# Substitutions in a nanobody against a Gemmatimonadota metallopeptidase

The starting design is a 119-residue nanobody (VHH) set against a peptidase metallopeptidase domain-containing protein from unclassified Gemmatimonadota, possibly one domain of it. All structures and outcomes here come from computational prediction, and none was measured.

Target sequence: MVLLARSEIRRRIRASAGLTYLNDIVAASSDSGLHRWDNRRARPVRVYLTAGTVANFQPAFLDAVRSAFQGWEQAGVPVRFALDADSASAEVRFQWRIQFEGERTGQTDLEWDDDGRLTSGVVTLATFDPKGQPLTPDDLRVMAMHEIGHLIGLDHSHDPGDLMYAAPKVRELSPRDIATAQLLYQLAPGTLRAGG

Starting nanobody: QVQLVESGGGLVQPGGSLRLSCAASGSTRSINTMGWYRQAPGEQRESVASMDRYGYTTYADSVKGRFTISRDNAKNTVALQMNSLKPEDTAVYYCHAYRVVLLLELDYWGQGTQVTVSS

A model of the two together, with the target as the first chain:
Amino acid sequence: MVLLARSEIRRRIRASAGLTYLNDIVAASSDSGLHRWDNRRARPVRVYLTAGTVANFQPAFLDAVRSAFQGWEQAGVPVRFALDADSASAEVRFQWRIQFEGERTGQTDLEWDDDGRLTSGVVTLATFDPKGQPLTPDDLRVMAMHEIGHLIGLDHSHDPGDLMYAAPKVRELSPRDIATAQLLYQLAPGTLRAGG
Amino acid sequence: QVQLVESGGGLVQPGGSLRLSCAASGSTRSINTMGWYRQAPGEQRESVASMDRYGYTTYADSVKGRFTISRDNAKNTVALQMNSLKPEDTAVYYCHAYRVVLLLELDYWGQGTQVTVSS
Repeated sequence: MVLLARSEIRRRIRASAGLTYLNDIVAASSDSGLHRWDNRRARPVRVYLTAGTVANFQPAFLDAVRSAFQGWEQAGVPVRFALDADSASAEVRFQWRIQFEGERTGQTDLEWDDDGRLTSGVVTLATFDPKGQPLTPDDLRVMAMHEIGHLIGLDHSHDPGDLMYAAPKVRELSPRDIATAQLLYQLAPGTLRAGG
Repeated sequence: QVQLVESGGGLVQPGGSLRLSCAASGSTRSINTMGWYRQAPGEQRESVASMDRYGYTTYADSVKGRFTISRDNAKNTVALQMNSLKPEDTAVYYCHAYRVVLLLELDYWGQGTQVTVSS
């Protein structure tokens, strides 16, 4: 097995600047590395997705989440998700809450191993925005798509034209969102820090 | 297996400033949220400020506009800049790190550093 040297991975990331924001993702990472699922085309990531009990939860929110997953899969990201896993077998769990205290409507918590391979995640979605207005199913789809971007290993873009901008201004994946995710999955996960 | 070491506490006059720092070591790669709690004598420990791995911050209402949390990814540190300090800010300040692993919430705590605001 032949692994690319960290310096060559960094060069590819720099060469992609403008077409992707993967360089910004590495810079924002606490370990200066890439974190992504590994070998998940044939072994889907198991996701526990169930109805919420909080105010404004609607059954259509489950369809919105399913559509958001489909959006990333259709963009050519080489990760399959099984959205019908039970709680005990799940590698990813979705949770519902009424509202976040800060200026956001979603949160993604991730775990990864020493090689940067994602091992689990928890995605929390609000049903109301920070101003207390109820989210629609299409609002939820957009927020879910943003959080699933985190779930597959992306961080924020600095361009408001991208769905992965910290406060999304768009409702669909941009060409840069797609190219960034595709490049991430062409590269070995793990830290890119020298000496560390 | 995460160790948190605080520094920067001390005695300061009202209106003064302090900067707390916290260094994380050990198995730090999966830490999602870092922040600060405080506890005054006879009171419950309360959240002061936090920052998740994506840069989202939360502040207690009593410190908004006066305190700023920041994070240095290269050094695995989180800092709390405390300006316009009041006697009511007197407390032991604890660094806190937090992970969510499916159904488990894992909390790590520093030993605490004393902040005293006295006229």

Numbering runs sequentially along each chain, without an antibody scheme. CDR1 lies along the target strand from D109 to W112. CDR2 reaches target R104, H150, D155 and H156, while CDR3 spans target E111, V122 and the stretch from E91 to R93. Each mutant is made from, and compared with, the best design so far, called the reference. Substituted positions are always the binder's.

## Mutant 1

In CDR2, Y56 packs against target R104 and H156 and hydrogen bonds to H156 and the A166 backbone. What follows from Y to V at position 56?

Predicted affinity decreases sharply, and the reference stays. The model cannot place the mutant reliably. Valine probably falls short because it has neither tyrosine's reach nor its hydroxyl.

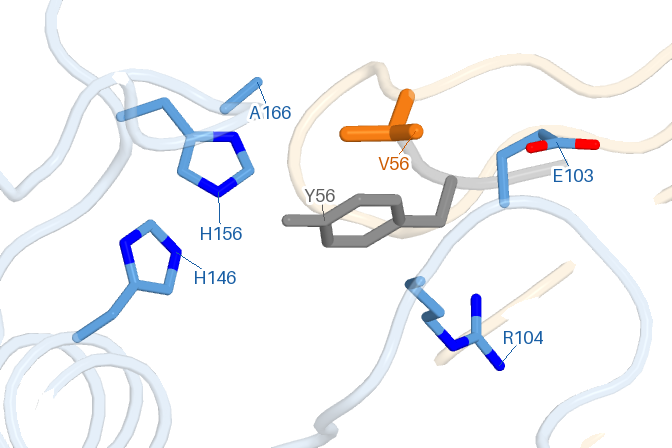
Y to V at position 56 near target R104, H156 and A166, with the old side chain gray, the new one orange and target residues blue. Dashes in these pictures mark polar contacts in a single prediction; some don't hold up in repeat predictions, and the text doesn't count them.

## Mutant 2

Y56 has the same partners, and V101 in CDR3 rests on target E111. How does Y to S at position 56 fare together with V to N at position 101?

The pair is predicted to be highly deleterious and is dropped. No dependable binding mode emerges. Serine's hydroxyl may sit too near the backbone to replace tyrosine's, though the asparagine could also contribute.

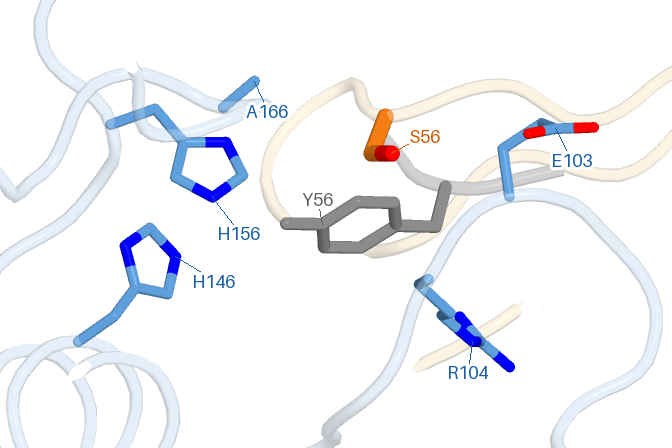
Y to S at position 56, with target R104, H156 and A166.

## Mutant 3

Y54 in CDR2 lies against target H150 and D155. What is the effect of Y to F at position 54?

This mutant is expected to be a stronger binder and becomes the reference. F54 keeps both partners, adds target T108 and hydrogen bonds through its backbone to target H156. Binder Y56 gains a hydrogen bond to target H146, while L102 leaves target E91 and V92. The ring seems to matter more here than the hydroxyl.

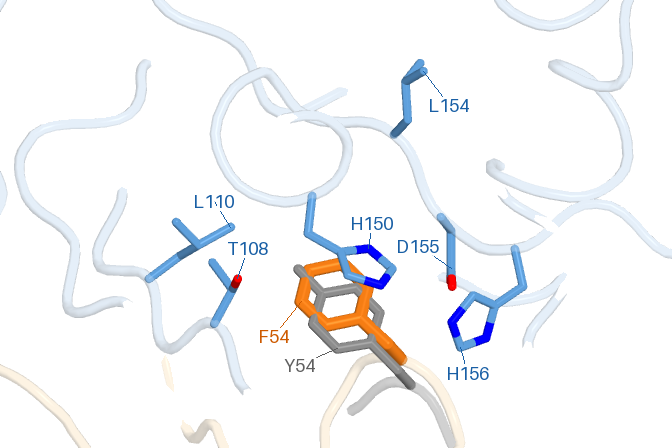
Y to F at position 54, with target T108, H150, D155 and H156.

## Mutant 4

Binder S30 in CDR1 touches target E111 and W112 and hydrogen bonds to the W112 backbone; T58 in CDR2 touches target E101. What happens with S to V at position 30 and T to L at position 58?

Predicted affinity is far lower, so neither is kept. The complex has no reliable arrangement. Both substitutions put hydrocarbon in place of a hydroxyl beside a glutamate, and either could be responsible.

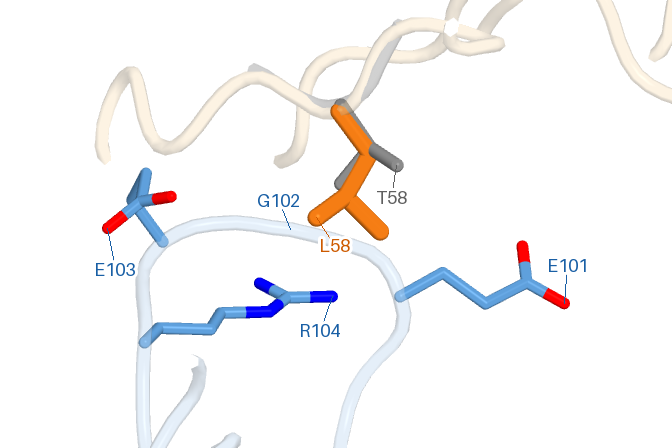
T to L at position 58, overlaid on the earlier design's pose, with target E101 and R104.

## Mutant 5

In this reference, L102 in CDR3 hydrogen bonds through its backbone to target E111. What does L to F at position 102 do?

It is predicted to be severely damaging, leaving the reference unchanged. The nanobody's placement becomes uncertain. A backbone bond does not explain a side-chain preference, but the ring may be hard to accommodate.

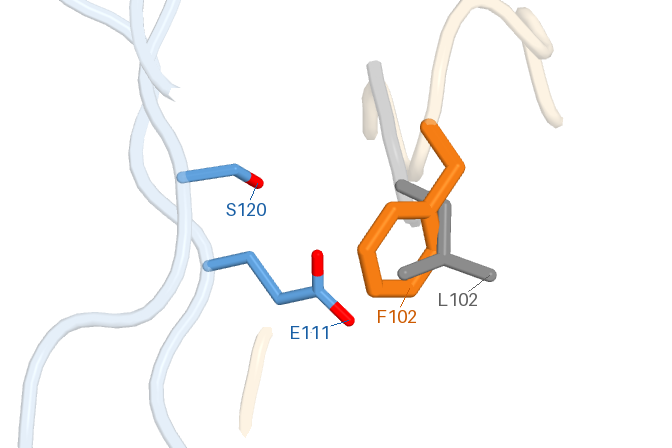
L to F at position 102, overlaid on the earlier design's pose, with target E111 and S120.

## Mutant 6

F54 contacts target T108, H150, D155 and H156. L103 in CDR3 touches target S120, and its backbone bonds to target R93. What comes of F to Y at position 54 with L to F at position 103?

Predicted affinity increases, making this the reference. Y54 lies on target H150 and D155 again, F103 packs against target Y48, S87 and R93, and L102 regains target E91 and V92. This mutant differs from the starting design only at position 103, so F103 accounts for the gain over the start, probably by covering more surface than leucine.

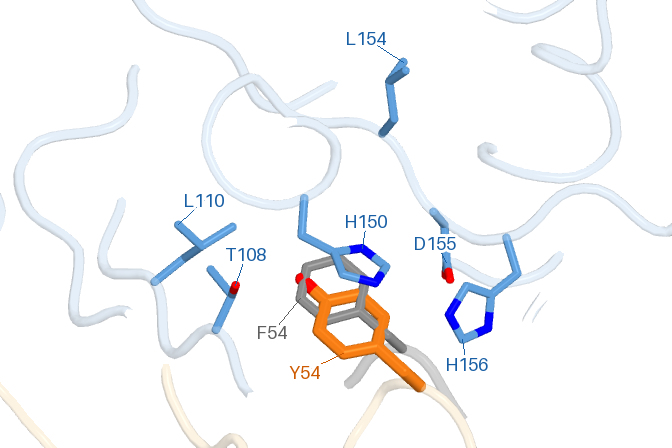
F to Y at position 54, with target T108, H150, D155 and H156.

## Mutant 7

L102 now sits against target E91, V92 and S120, with a backbone hydrogen bond to target R93. How does L to I at position 102 compare?

A much weaker binder is expected, and leucine stays. I102 retains the backbone bond and packs on the target from A90 to R93, but leaves S120. These contacts hardly explain so large a drop; branching next to the backbone may suit the site poorly.

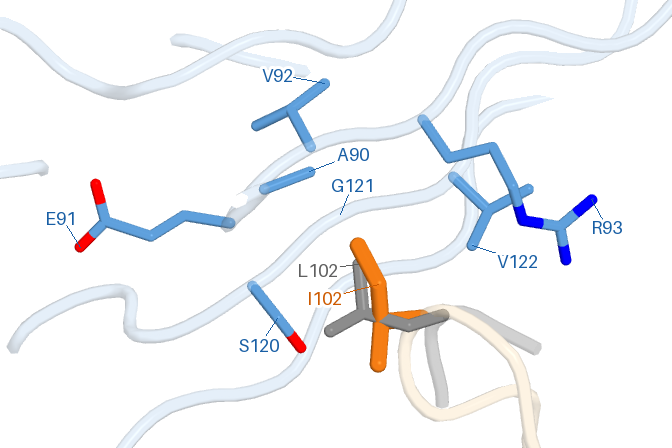
L to I at position 102, with target A90, E91, V92, R93 and S120.

## Mutant 8

Y54 rests on target H150 and D155. What results from Y to L at position 54?

The substitution is predicted to be strongly deleterious and is discarded. The model finds no convincing fit. Since tyrosine and phenylalanine both serve here, a flat aromatic ring against the histidine is probably what leucine fails to supply.

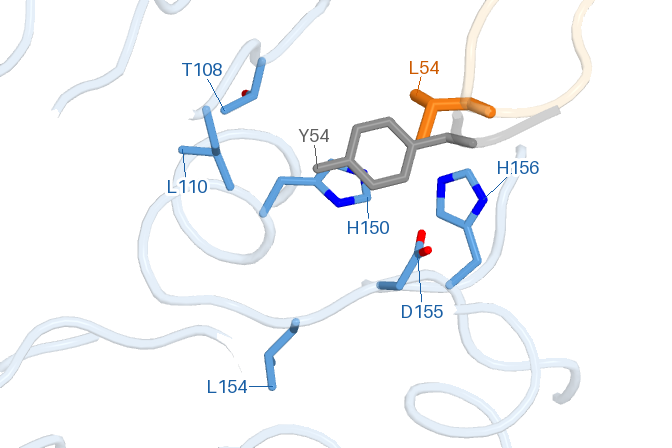
Y to L at position 54, with target H150, D155 and H156.

## Mutant 9

With F103 beside it, L102 contacts target E91, V92, R93 and S120. What does L to F at position 102 do in this setting?

Predicted affinity is lower, and the reference holds. F102 touches only target S120, and F103 loses target Y48. The ring appears to unsettle the tip of CDR3, in keeping with mutant 5, although the penalty is smaller.

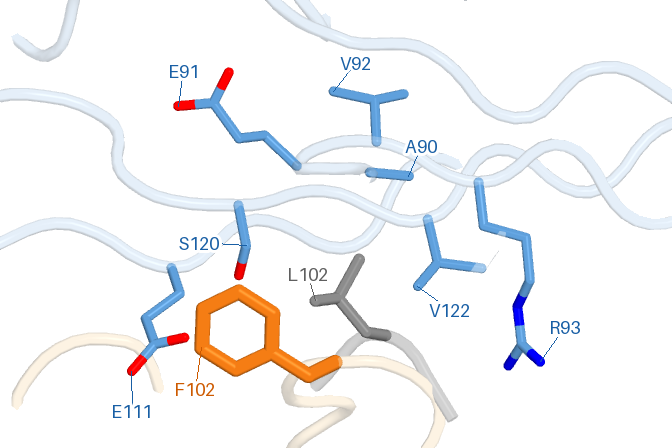
L to F at position 102, with target E91, V92, R93 and S120.

## Mutant 10

In CDR1, R29 packs along the target from W112 to D114, bonding to the W112 backbone and forming a salt bridge with D114, while binder S30 hydrogen bonds to target E111. V100 in CDR3 touches target D109 and V122. What is the outcome of R to K at position 29, S to N at position 30 and V to I at position 100?

Together they are predicted to be beneficial, and all enter the reference. K29 preserves the salt bridge, N30 hydrogen bonds to target E111 and the W112 backbone, and I100 keeps valine's partners. Each retains its chemical character and may refine the fit, but their contributions cannot be separated.

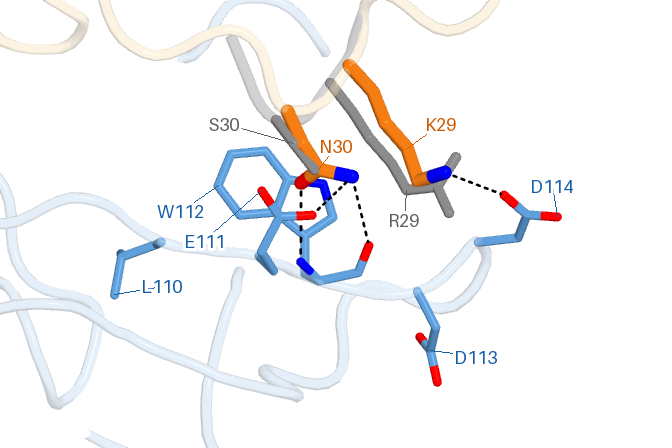
R to K at position 29 and S to N at position 30, with target E111, W112, D113 and D114.

## Mutant 11

N32 in CDR1 touches target D109 and hydrogen bonds to the backbone of target L110. How does N to L at position 32 fare?

Predicted affinity falls steeply, so asparagine remains. No trustworthy pose is found. Leucine is similar in size but cannot hydrogen bond through its side chain, which likely leaves the target strand's edge without a partner.

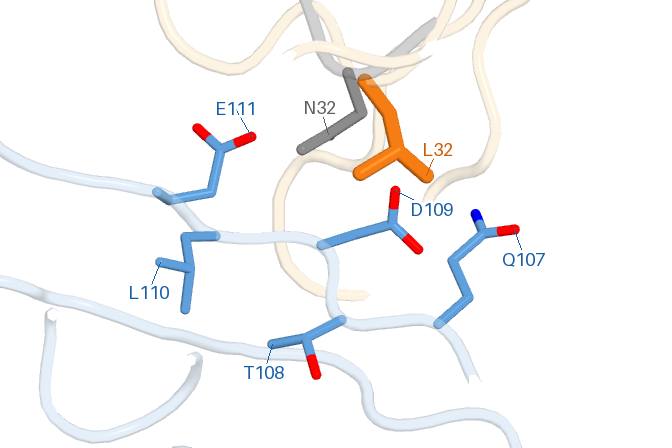
N to L at position 32, overlaid on the earlier design's pose, with target D109 and L110.

## Mutant 12

R53 in CDR2 packs against target W112 and hydrogen bonds to the backbone of target L110. What follows from R to Y at position 53?

The mutant is expected to be a weaker binder and is set aside. Y53 still touches target W112, but packs on target S30 and bonds to its backbone instead. In this setting, that may not repay the lost bond to L110.

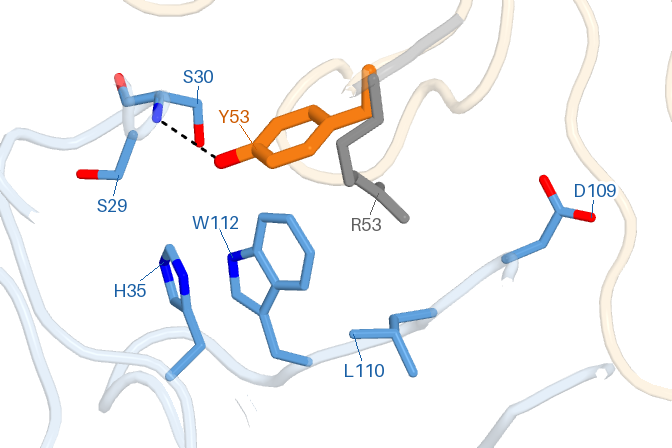
R to Y at position 53, with target S30, L110 and W112.

## Mutant 13

I31 in CDR1 has no steady target contact, R53 meets target L110 and W112, and V101 rests on target E111. What happens with I to T at position 31, R to Y at position 53 and V to R at position 101?

The combination is predicted to be advantageous and becomes the reference. T31 packs against target L110 and W112 and hydrogen bonds to the L110 backbone, including through its own backbone. R101 forms a salt bridge with target E111, and Y53 sits as in mutant 12, while N30 loses its hydrogen bonds to the target.

Because Y53 alone is predicted to be deleterious, the gain depends on T31, R101 or both. T31 may take over the bond to L110 that R53 supplied.

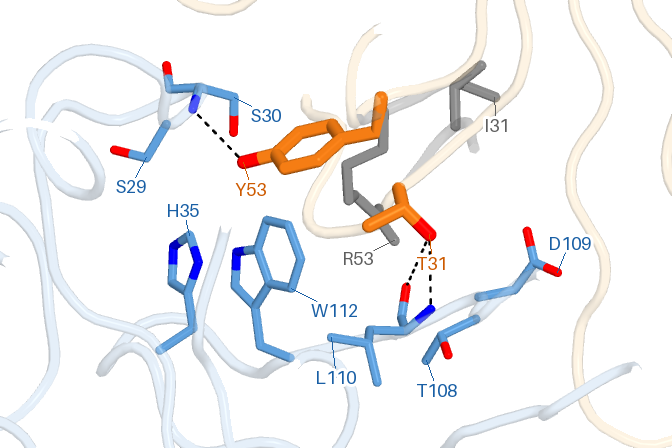
R to Y at position 53 and I to T at position 31, with target S30, L110 and W112.

## Mutant 14

Y54 lies on target H150 and D155 with a backbone bond to H156, and I100 packs on target D109 and V122. What is the effect of Y to F at position 54 with I to Y at position 100?

Predicted affinity is much lower, and both are dropped. The model settles on no clear pose. F54 is predicted to be beneficial in mutant 3, so crowding by Y100 is the likelier cause, although the background has changed.

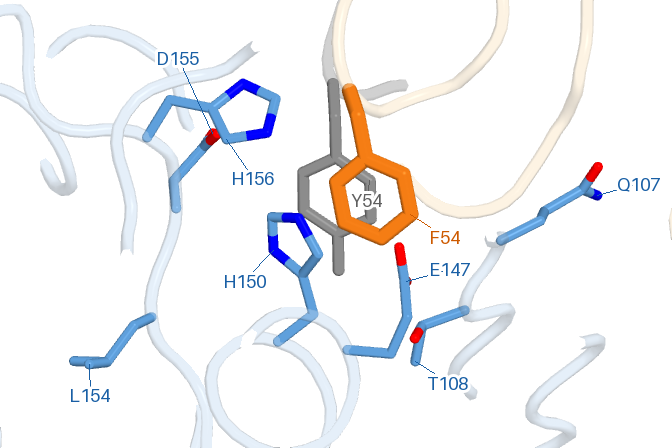
Y to F at position 54, overlaid on the earlier design's pose, with target H150, D155 and H156.

## Mutant 15

Y54 and I100 have those same contacts, and L102 touches target E91, V92, R93 and S120. What comes of Y to I at position 54, I to M at position 100 and L to A at position 102?

The set is predicted to be very damaging and is not carried forward. The nanobody cannot be positioned with confidence. Losing the ring at 54 and most of the side chain at 102 are both plausible causes, and methionine's part is unknown.

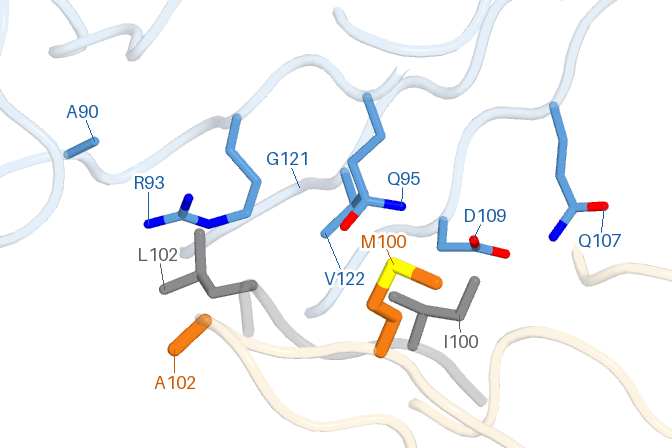
L to A at position 102 and I to M at position 100, with target R93, D109 and V122.

## Mutant 16

Y53 contacts target S30 and W112, I100 contacts target D109 and V122, and F103 contacts target Y48, S87 and R93. How do Y to R at position 53, I to K at position 100 and F to S at position 103 fare together?

Predicted affinity decreases greatly, and the reference stands. R53 regains target L110, and K100 hydrogen bonds to target Q95 but leaves V122. S103 only grazes target R93, and binder K29 and T31 lose their backbone pairing with the target strand. Lost hydrophobic packing in CDR3 is a likely cause, though no substitution is isolated.

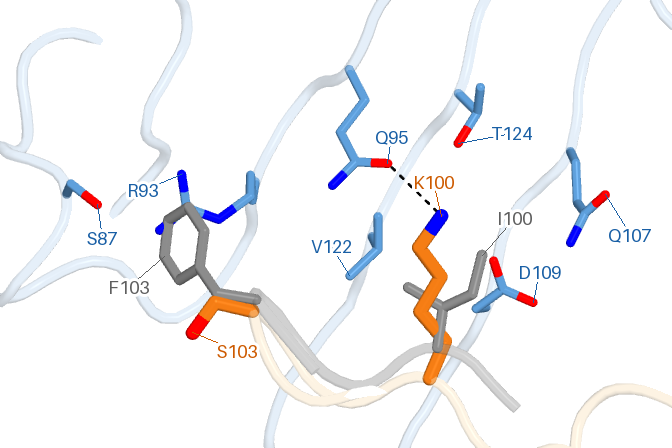
I to K at position 100 and F to S at position 103, with target S87, R93, Q95, D109 and V122.

## What the target wants from a binder

Mutant 13 is the best design overall, with a confidently modelled interface and much higher predicted affinity than the start. Its substituted residues are K29, N30, T31, Y53, I100, R101 and F103.

Final nanobody: QVQLVESGGGLVQPGGSLRLSCAASGSTKNTNTMGWYRQAPGEQRESVASMDYYGYTTYADSVKGRFTISRDNAKNTVALQMNSLKPEDTAVYYCHAYRIRLFLELDYWGQGTQVTVSS

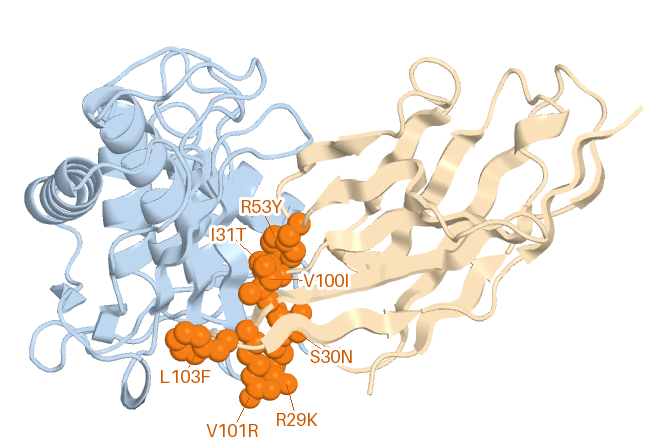
The whole final complex, with the target pale blue, the binder pale orange and side chains that differ from the start as orange spheres.

Along the target strand from D109 to W112, the predictions favor small polar residues at binder positions 30 to 32. The best design also pairs opposite charges: binder K29 with target D114, binder R99 and R101 with target E111, and binder D52 with target R104.

Near the target's histidines, they favor an aromatic ring at position 54 and tyrosine at 56. In CDR3, they favor valine or isoleucine at 100 against target V122, leucine at 102, and phenylalanine at 103 against target Y48 and R93.

The predictions argue against shortening Y56, making position 54 aliphatic, putting leucine at 32, or replacing L102 even with isoleucine. Tyrosine or lysine at 100 is also suspect, though each appears only in combination. Tyrosine at 53 is favored only in the company of T31 and R101.